Fitting a nanobody to a bacterial cyclase

The nanobody covers a patch of helix, loop and strand on its target, a bacterial cyclase, where acidic side chains lie among nonpolar ones.

Target sequence: MVRESPFGDSRGSKTKKEINVITLIARHQVADWDKWFAVYEEQRGQLAGMGVTGEAALRSTTDGNDVVVRHEFDSLEAAEEFIKQTENPEMAEALRAGGVDPDTLTMELFHCH

Starting nanobody: EVQLQASGGGLVQAGGSLRLSCAASRSIALFNAMGWYRQAPGKQRELVASIRRFGRTNYPDSVKGRFAISRDNAENTVYLQMNSLKPEDTAVYYCNTQYHRGREFWGQGTQVTVSS

This is the structural model for those sequences.
Amino acid sequence: MVRESPFGDSRGSKTKKEINVITLIARHQVADWDKWFAVYEEQRGQLAGMGVTGEAALRSTTDGNDVVVRHEFDSLEAAEEFIKQTENPEMAEALRAGGVDPDTLTMELFHCH
Amino acid sequence: EVQLQASGGGLVQAGGSLRLSCAASRSIALFNAMGWYRQAPGKQRELVASIRRFGRTNYPDSVKGRFAISRDNAENTVYLQMNSLKPEDTAVYYCNTQYHRGREFWGQGTQVTVSS
Repeated sequence: MVRESPFGDSRGSKTKKEINVITLIARHQVADWDKWFAVYEEQRGQLAGMGVTGEAALRSTTDGNDVVVRHEFDSLEAAEEFIKQTENPEMAEALRAGGVDPDTLTMELFHCH
Repeated sequence: EVQLQASGGGLVQAGGSLRLSCAASRSIALFNAMGWYRQAPGKQRELVASIRRFGRTNYPDSVKGRFAISRDNAENTVYLQMNSLKPEDTAVYYCNTQYHRGREFWGQGTQVTVSS
């Protein structure tokens, strides 16, 4: 009975971790969908390093320049840190260079149930 | 929950200046927009300044050129610089923020009184 579980205990703690999903909805106008999406495709592989656990790029069916980016996170803290890292003058310039109108950007966080 | 604390009001002579502060309990980077509103007795609350995430500002004509809104992410605070104050600027000033679509949070008011 000296078998220690030094790294943890699986008594029910796994189910709590599976519930805490946060979705970030970022919406903005782009100047040109094809150019914007080409940049997004180049960058999307790096999102996991920023705490993003799932993602999609969505295009409005009625306005092809109205874009939603969906990012998922394992916690509210991770999502908020992601947002804080994006608010700076260099990011505003990078967004404009990638075809995003930064004055149209909104970000909202949701609990996923 | 977002908590906003407005401060910096007071009594000032006409032609004077005041700087209001609105400290937030959460990073202001999380907000899509922040603003200052005012309400004088018997009048409707009115916008006096707003600022969006990347710095676009908006002002009504009644204060344009005299008031300036700014944000400081490092201090987690939004400011309203009020110059060339007039007795008509006397009001309770409120800050607010838009965190989610259709969801706003409001601070307690701070009284500004401009004497002639």

Residues are numbered sequentially along each chain, not by an antibody scheme. Every mutation is in the binder, and each step is made on, and compared with, the best design so far. All structures and binding outcomes here are predictions from computed models of the interface, not measurements.

1. Q: What does A29R+H100I do in CDR1 and CDR3? A: Computed binding goes down. R29 adds a salt bridge to the target's E87, and I100 rests against its E108. However, the binder's R26 loses its salt bridge to target E80, and its L30 trades target E80 and I83 for L109. These losses may outweigh the new charge pair.

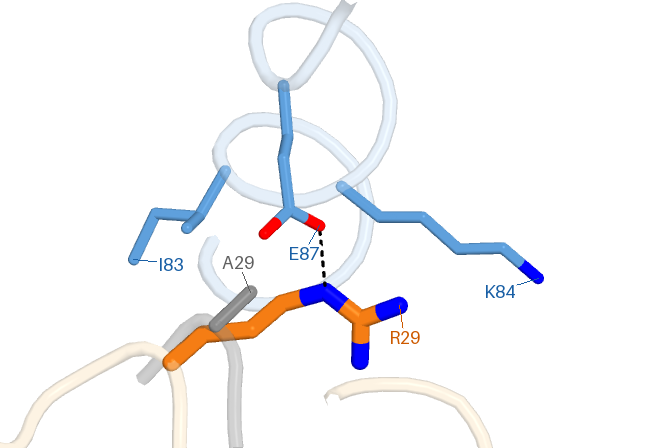
A29R beside target I83, K84 and E87, with the old side chain gray, the new one orange and target residues blue. Dashes in these pictures mark polar contacts in a single prediction; the text follows the consensus of the predictions, so the two can differ.

2. Q: How does A29L+F54S+Y99F, one mutation per CDR, fare? A: Predicted affinity is much lower, and no reliable pose emerges. Before mutation, F54 lies against the target's nonpolar A92, L95, P102 and L105. Small, polar serine is a poor substitute for that ring, a plausible cause, though the other mutations may contribute.

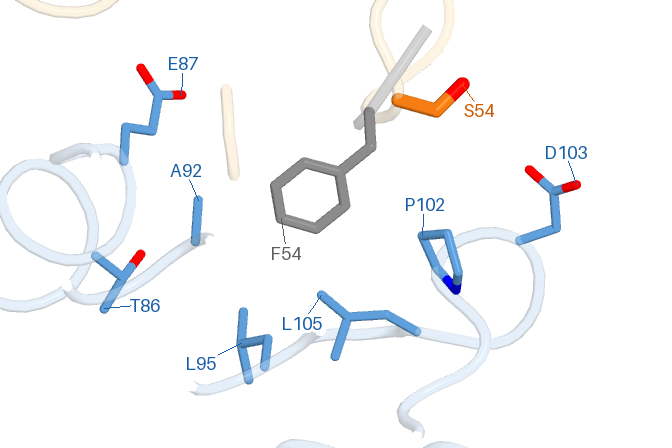
F54S with target A92, L95, P102 and L105.

3. Q: What follows from R26S+R56V+Y99R? A: The set is predicted to be tolerated, with no gain, and is not kept. Salt bridges from R26 to target E80 and from R56 to target D103 disappear, although V56 still touches D103. The binder's F54 gains a backbone hydrogen bond to target E87. Neither bridge seems essential here.

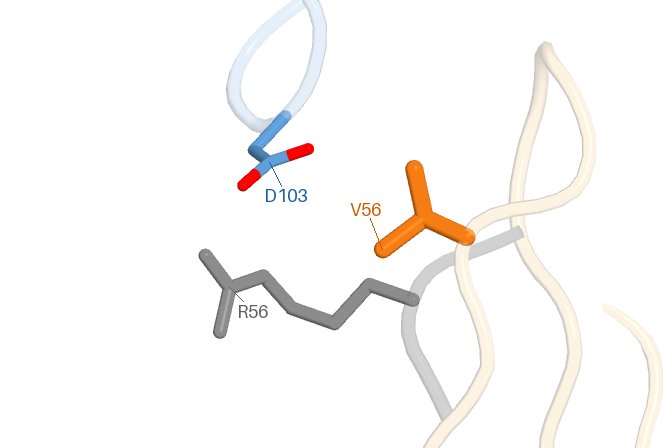
R56V next to target D103.

4. Q: What about S27Q+N32K, both in CDR1? A: Computed binding holds about level, so the starting design stays. The longer Q27 reaches target E80 as well as K84. K32 gives up asparagine's contact with target T106 and its hydrogen bond to the M107 backbone, and only grazes D103. Gains and losses appear to cancel.

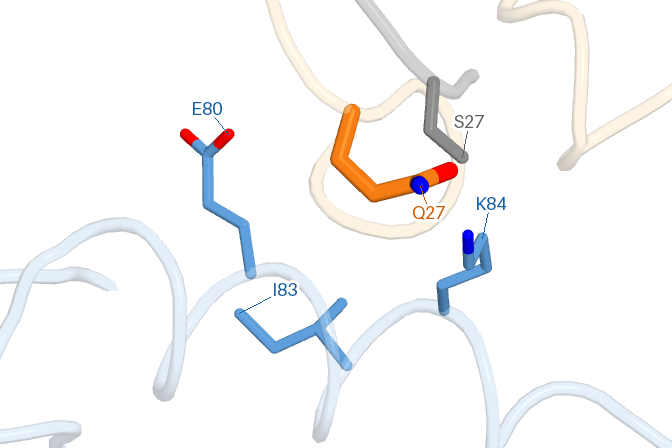
S27Q near target E80, I83 and K84.

5. Q: What comes of A29G+Y99L+H100R+R101P, mostly in CDR3? A: Predicted affinity is higher, and this becomes the best design so far. G29 makes a backbone hydrogen bond to target E87. L99 leans on target E108, and R100 forms a salt bridge with it, where histidine hardly made contact. P101 sacrifices a backbone hydrogen bond to E108 but removes a positive charge near the target's R27. The binder's R52 also gains a bridge to target D103. Better charge matching may explain the gain, but no mutation is isolated.

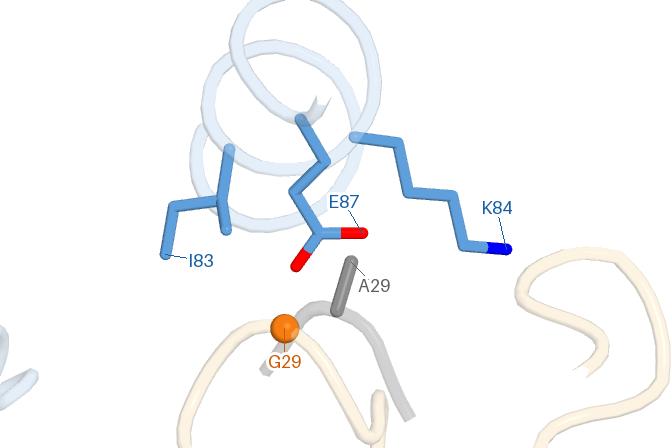
A29G beside target I83, K84 and E87.

6. Q: Where does G29L+R56Y lead? A: Computed binding goes down, and the pose shifts. L29 loses glycine's hydrogen bond to target E87. Y56 exchanges the salt bridge to target D103 for a hydrogen bond to R96 and contact with P102. Since that bridge was dispensable in step 3, added bulk at either position may matter more than the lost charge.

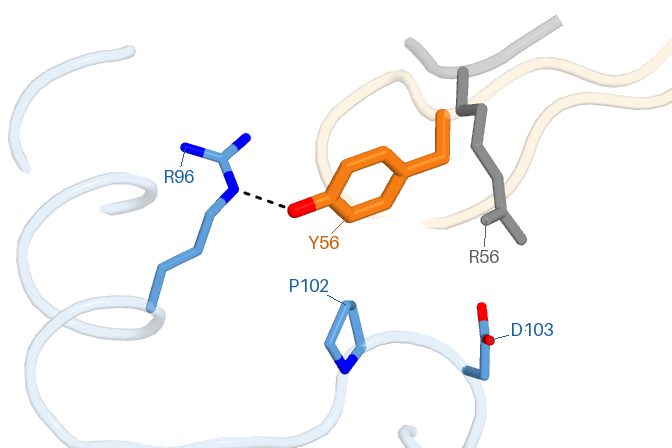
R56Y among target R96, P102 and D103.

7. Q: What is the effect of G29K+F54Q+P101Y? A: It is predicted to be severely damaging, and the binder finds no dependable placement. Polar glutamine replaces the ring lying against target M91, A92, L95, P102 and L105, while lysine replaces the glycine bonded to target E87. Either could be responsible, as could the tyrosine in CDR3.

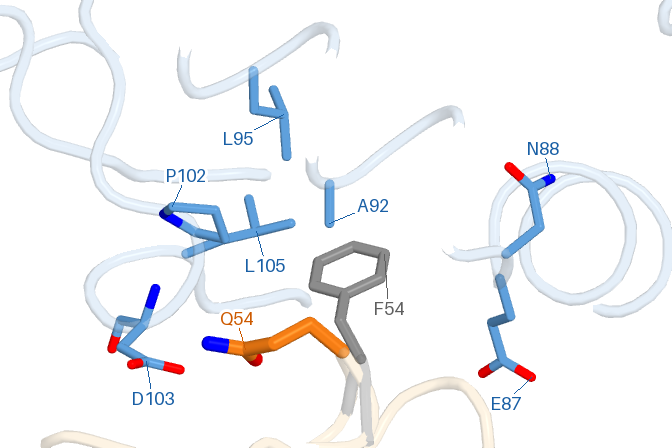
F54Q near target A92, L95, P102 and L105, with the variant laid onto the earlier design's pose.

8. Q: How does CDR2 respond to R52D+F54K? A: Predicted affinity is far lower, with no trustworthy pose. R52 had both a salt bridge to target D103 and a hydrogen bond to its backbone; aspartate would set acid against acid. K54 would bring a charge to the nonpolar patch. Both are likely mismatches.

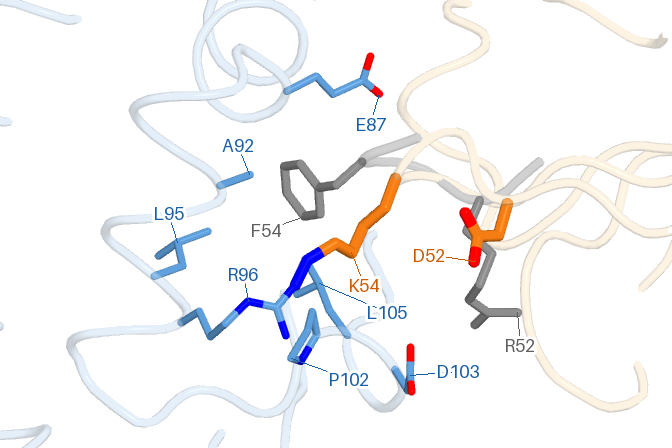
F54K and R52D with target A92, L95, P102 and D103.

9. Q: What happens with R56Y+R100Y? A: Computed binding goes down sharply, and the pose is uncertain. The arginines paired with target D103 and E108, and neutral tyrosines can replace neither salt bridge. Losing both together, or fitting in two rings, may be too costly.

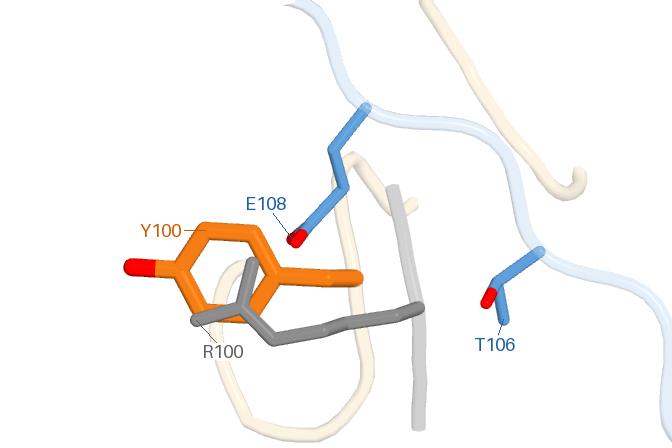
R100Y beside target T106 and E108.

10. Q: And G29R+R53W+L99V, spread across the CDRs? A: The trio is predicted to be very damaging. R29 bridges to target E87 but sits near the like-charged K84. W53 touches target L105 as well as M107, while the shorter V99 only brushes E108. The binder's R26 and framework R71 lose their bridges to target E80 and E87. As in step 1, arginine at 29 may displace existing interactions.

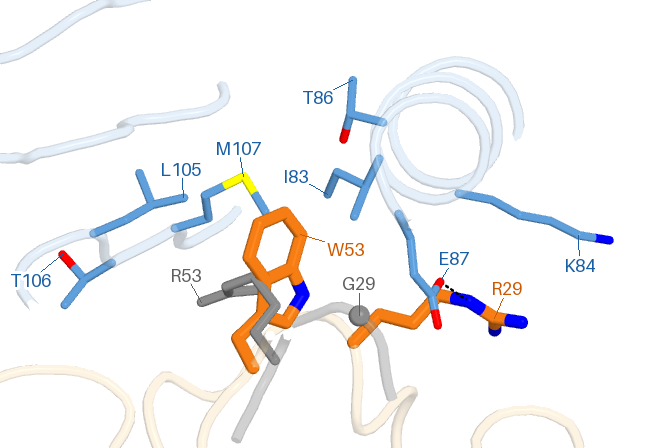
R53W and G29R with target K84, E87, L105 and M107.

11. Q: What does S27N+L30K+R100K bring? A: Predicted affinity is much lower, and the binder sits differently. N27 loses serine's contact with target E80, and K30 leaves the nonpolar target L109, which probably suits leucine better than a charge. K100 still touches target E108 but forms no salt bridge, so preserving charge need not preserve an interaction.

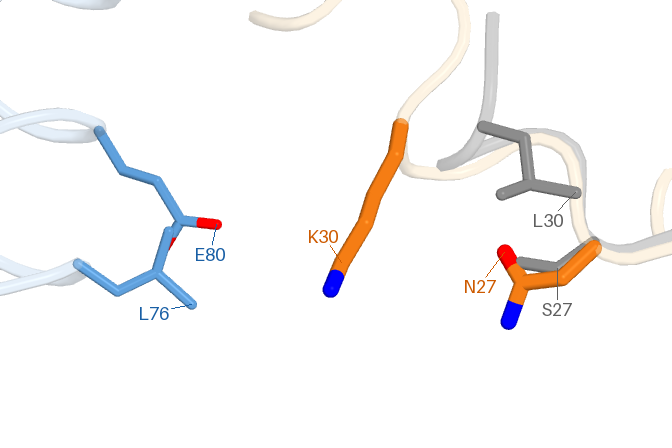
L30K and S27N near target L76 and E80, with the old binder laid onto the new pose.

12. Q: How does N32H+R52H+F54L+R56H, largely in CDR2, turn out? A: Computed binding goes down steeply, leaving no credible pose. Short, mostly neutral histidines replace both arginines that bridge to target D103. L54 stays hydrophobic but lacks the broad ring. With four mutations together, the blame cannot be divided.

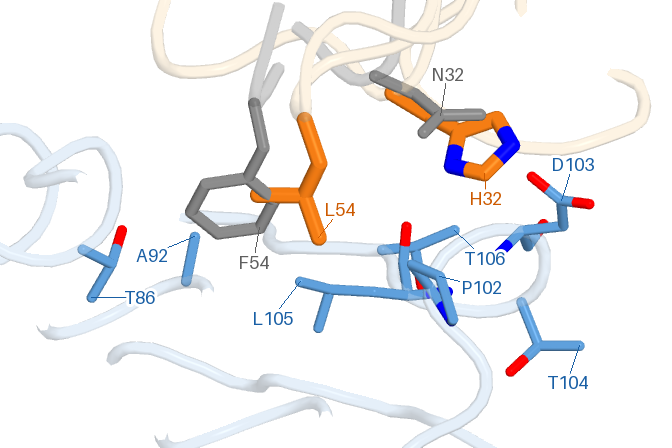
F54L and N32H with target A92, P102, D103 and L105.

13. Q: What results from L30F+R52Q? A: Predicted affinity is lower. F30 touches more of the target, adding E80 and I83 to L109. Yet Q52 loses the salt bridge and backbone hydrogen bond at target D103, and the binder's R71 loses its bridge to target E87. The extra packing apparently does not compensate.

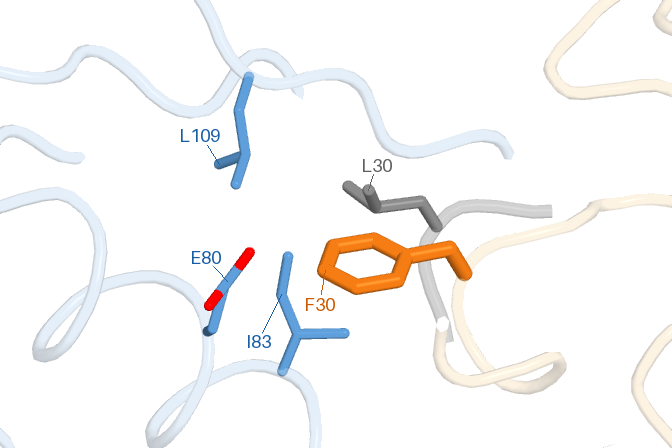
L30F beside target E80, I83 and L109.

14. Q: What about N32K+R56K+N58D+R100H? A: These are predicted to be tolerated, without advantage, and are set aside. K32 hydrogen-bonds to the target's D103 backbone as the binder's R52 stops doing so. K56 loses its bridge to D103, and position 58 stays out of contact. H100 hydrogen-bonds to target E108 while the binder's R103 takes over the salt bridge, which may cushion the change.

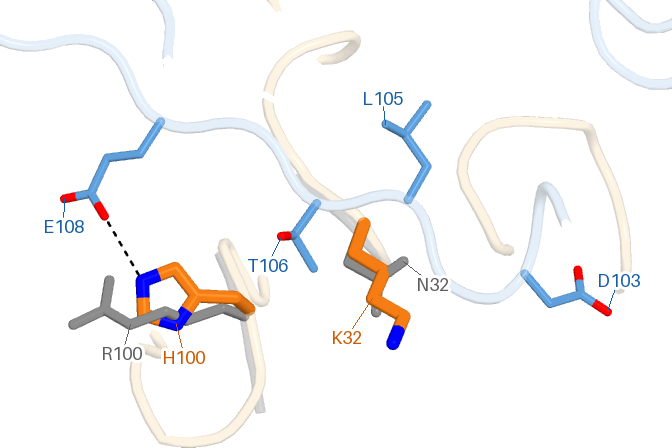
N32K and R100H with target D103, T106 and E108.

15. Q: What does S27Y+N32K do in CDR1? A: The pair is predicted to be advantageous and is carried forward. Where serine touched only target E80, Y27 lies along the helix at E80, I83 and K84 and hydrogen-bonds to E87. K32 again bonds to the target's D103 backbone, while the binder's R71 loses its bridge to E87. Both earlier sets containing N32K were neutral, which points toward tyrosine without proving it.

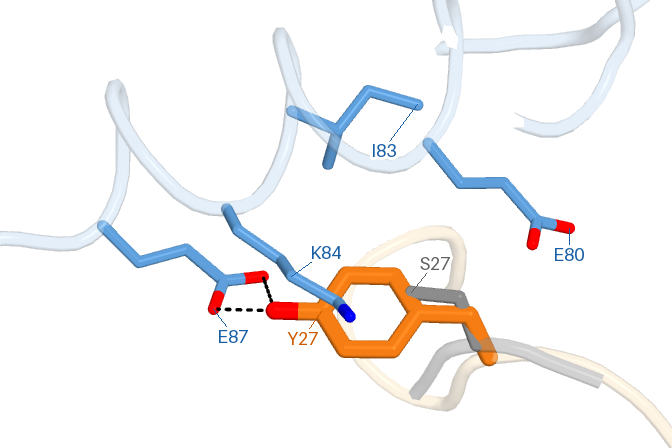
S27Y beside target E80, I83, K84 and E87.

16. Q: How does L30Y+L99Q+P101Y fare? A: Computed binding goes down a long way, and no pose is convincing. L30 lay against target M107 and L109, and L99 against target E108; both replacements are more polar. Tyrosine at 101, also present in step 7, could reshape CDR3 by removing proline's constraint. The cause remains open.

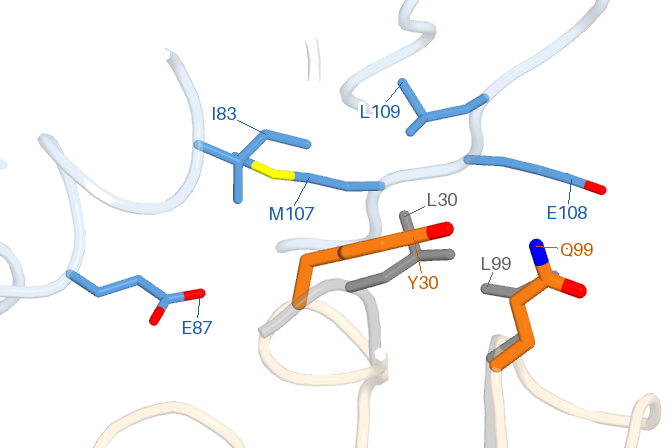
L30Y and L99Q with target M107, E108 and L109.

17. Q: What follows from R26W+R53L+L99R+P101Y? A: Predicted affinity is far lower, again without a reliable pose. W26 cannot make the salt bridge to target E80, and leucine's side chain cannot hydrogen-bond to the target's L105 backbone as R53 did. Step 3 tolerated serine at 26 and arginine at 99, so suspicion falls more on tryptophan's bulk, R53L or P101Y.

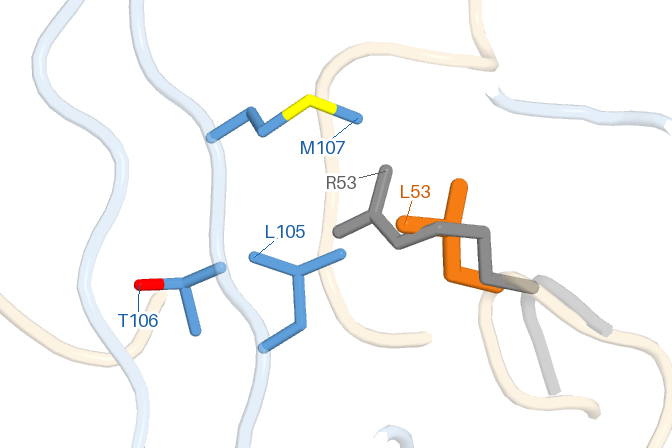
R53L next to target L105, T106 and M107.

18. Q: Where does Y27S+F54G+R100H lead? A: It is predicted to be highly damaging, with the binder's placement unresolved. Serine removes the ring on the target's helix, and glycine leaves no side chain for target A92, L95, P102 and L105. S27 and H100 occurred together in step 14 without harm, making F54G the leading suspect.

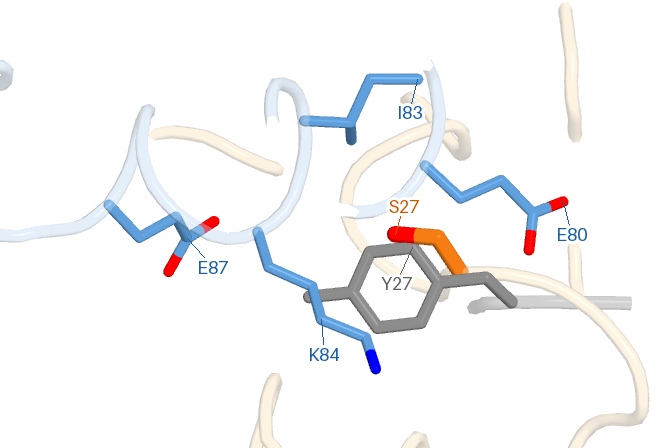
Y27S near target E80, I83, K84 and E87.

19. Q: What is the effect of Y27Q+G55D+L99M? A: Computed binding goes up, and all three are kept. Q27 retains contact with target E80, I83 and K84, trading the hydrogen bond to E87 for a backbone one to E80. The binder's R53 and R71 now bridge to target E87, perhaps because tyrosine has vacated it. M99 touches target E108 as leucine did. D55 makes no lasting contact, so its role is unexplained.

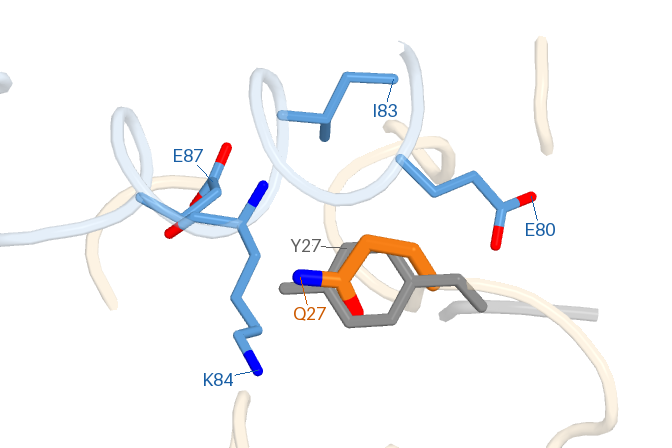
Y27Q beside target E80, I83, K84 and E87.

The overall best design comes from step 19 and carries S27Q+A29G+N32K+G55D+Y99M+H100R+R101P. Its predicted affinity is much higher than that of the starting nanobody, though confidence in the modelled interface is only moderate.

Final nanobody: EVQLQASGGGLVQAGGSLRLSCAASRQIGLFKAMGWYRQAPGKQRELVASIRRFDRTNYPDSVKGRFAISRDNAENTVYLQMNSLKPEDTAVYYCNTQMRPGREFWGQGTQVTVSS

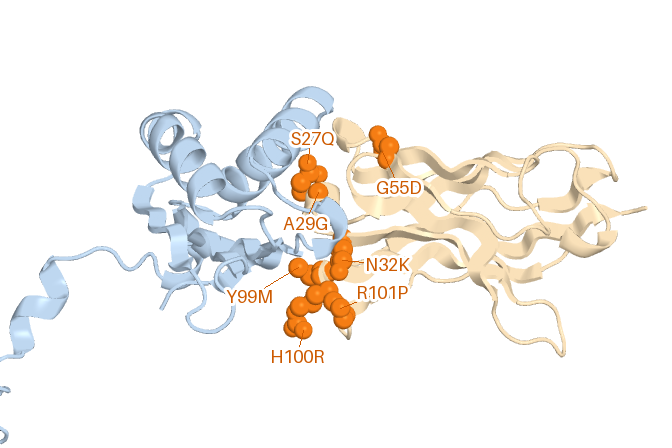
The whole final complex, with the target pale blue, the binder pale orange and side chains that differ from the start as orange spheres.

What does this target want? The predictions favor nonpolar contacts surrounded by positive charges. Binder F54 covers target A92, L95 and P102, and every set replacing it loses a reliable pose. Binder L30 suits target I83, M107 and L109. Arginines meet the target's acids: R26 at E80, R52 and R56 at D103, R53 and R71 at E87, and R100 at E108. Some replacements at 26, 56 and 100 are tolerated, whereas every set changing 52 or 53 lowers computed binding.

The predictions also favor glutamine or tyrosine at binder position 27 to lie along the helix, a small residue at 29, lysine at 32 to reach the target's D103 backbone, and methionine or leucine at 99 against target E108. They argue against bulk at 29, small or polar residues at 54, an acid at 52, charge or rings at 30, and tyrosine at 56 or 101. Because mutations always come in groups, each preference is an inference.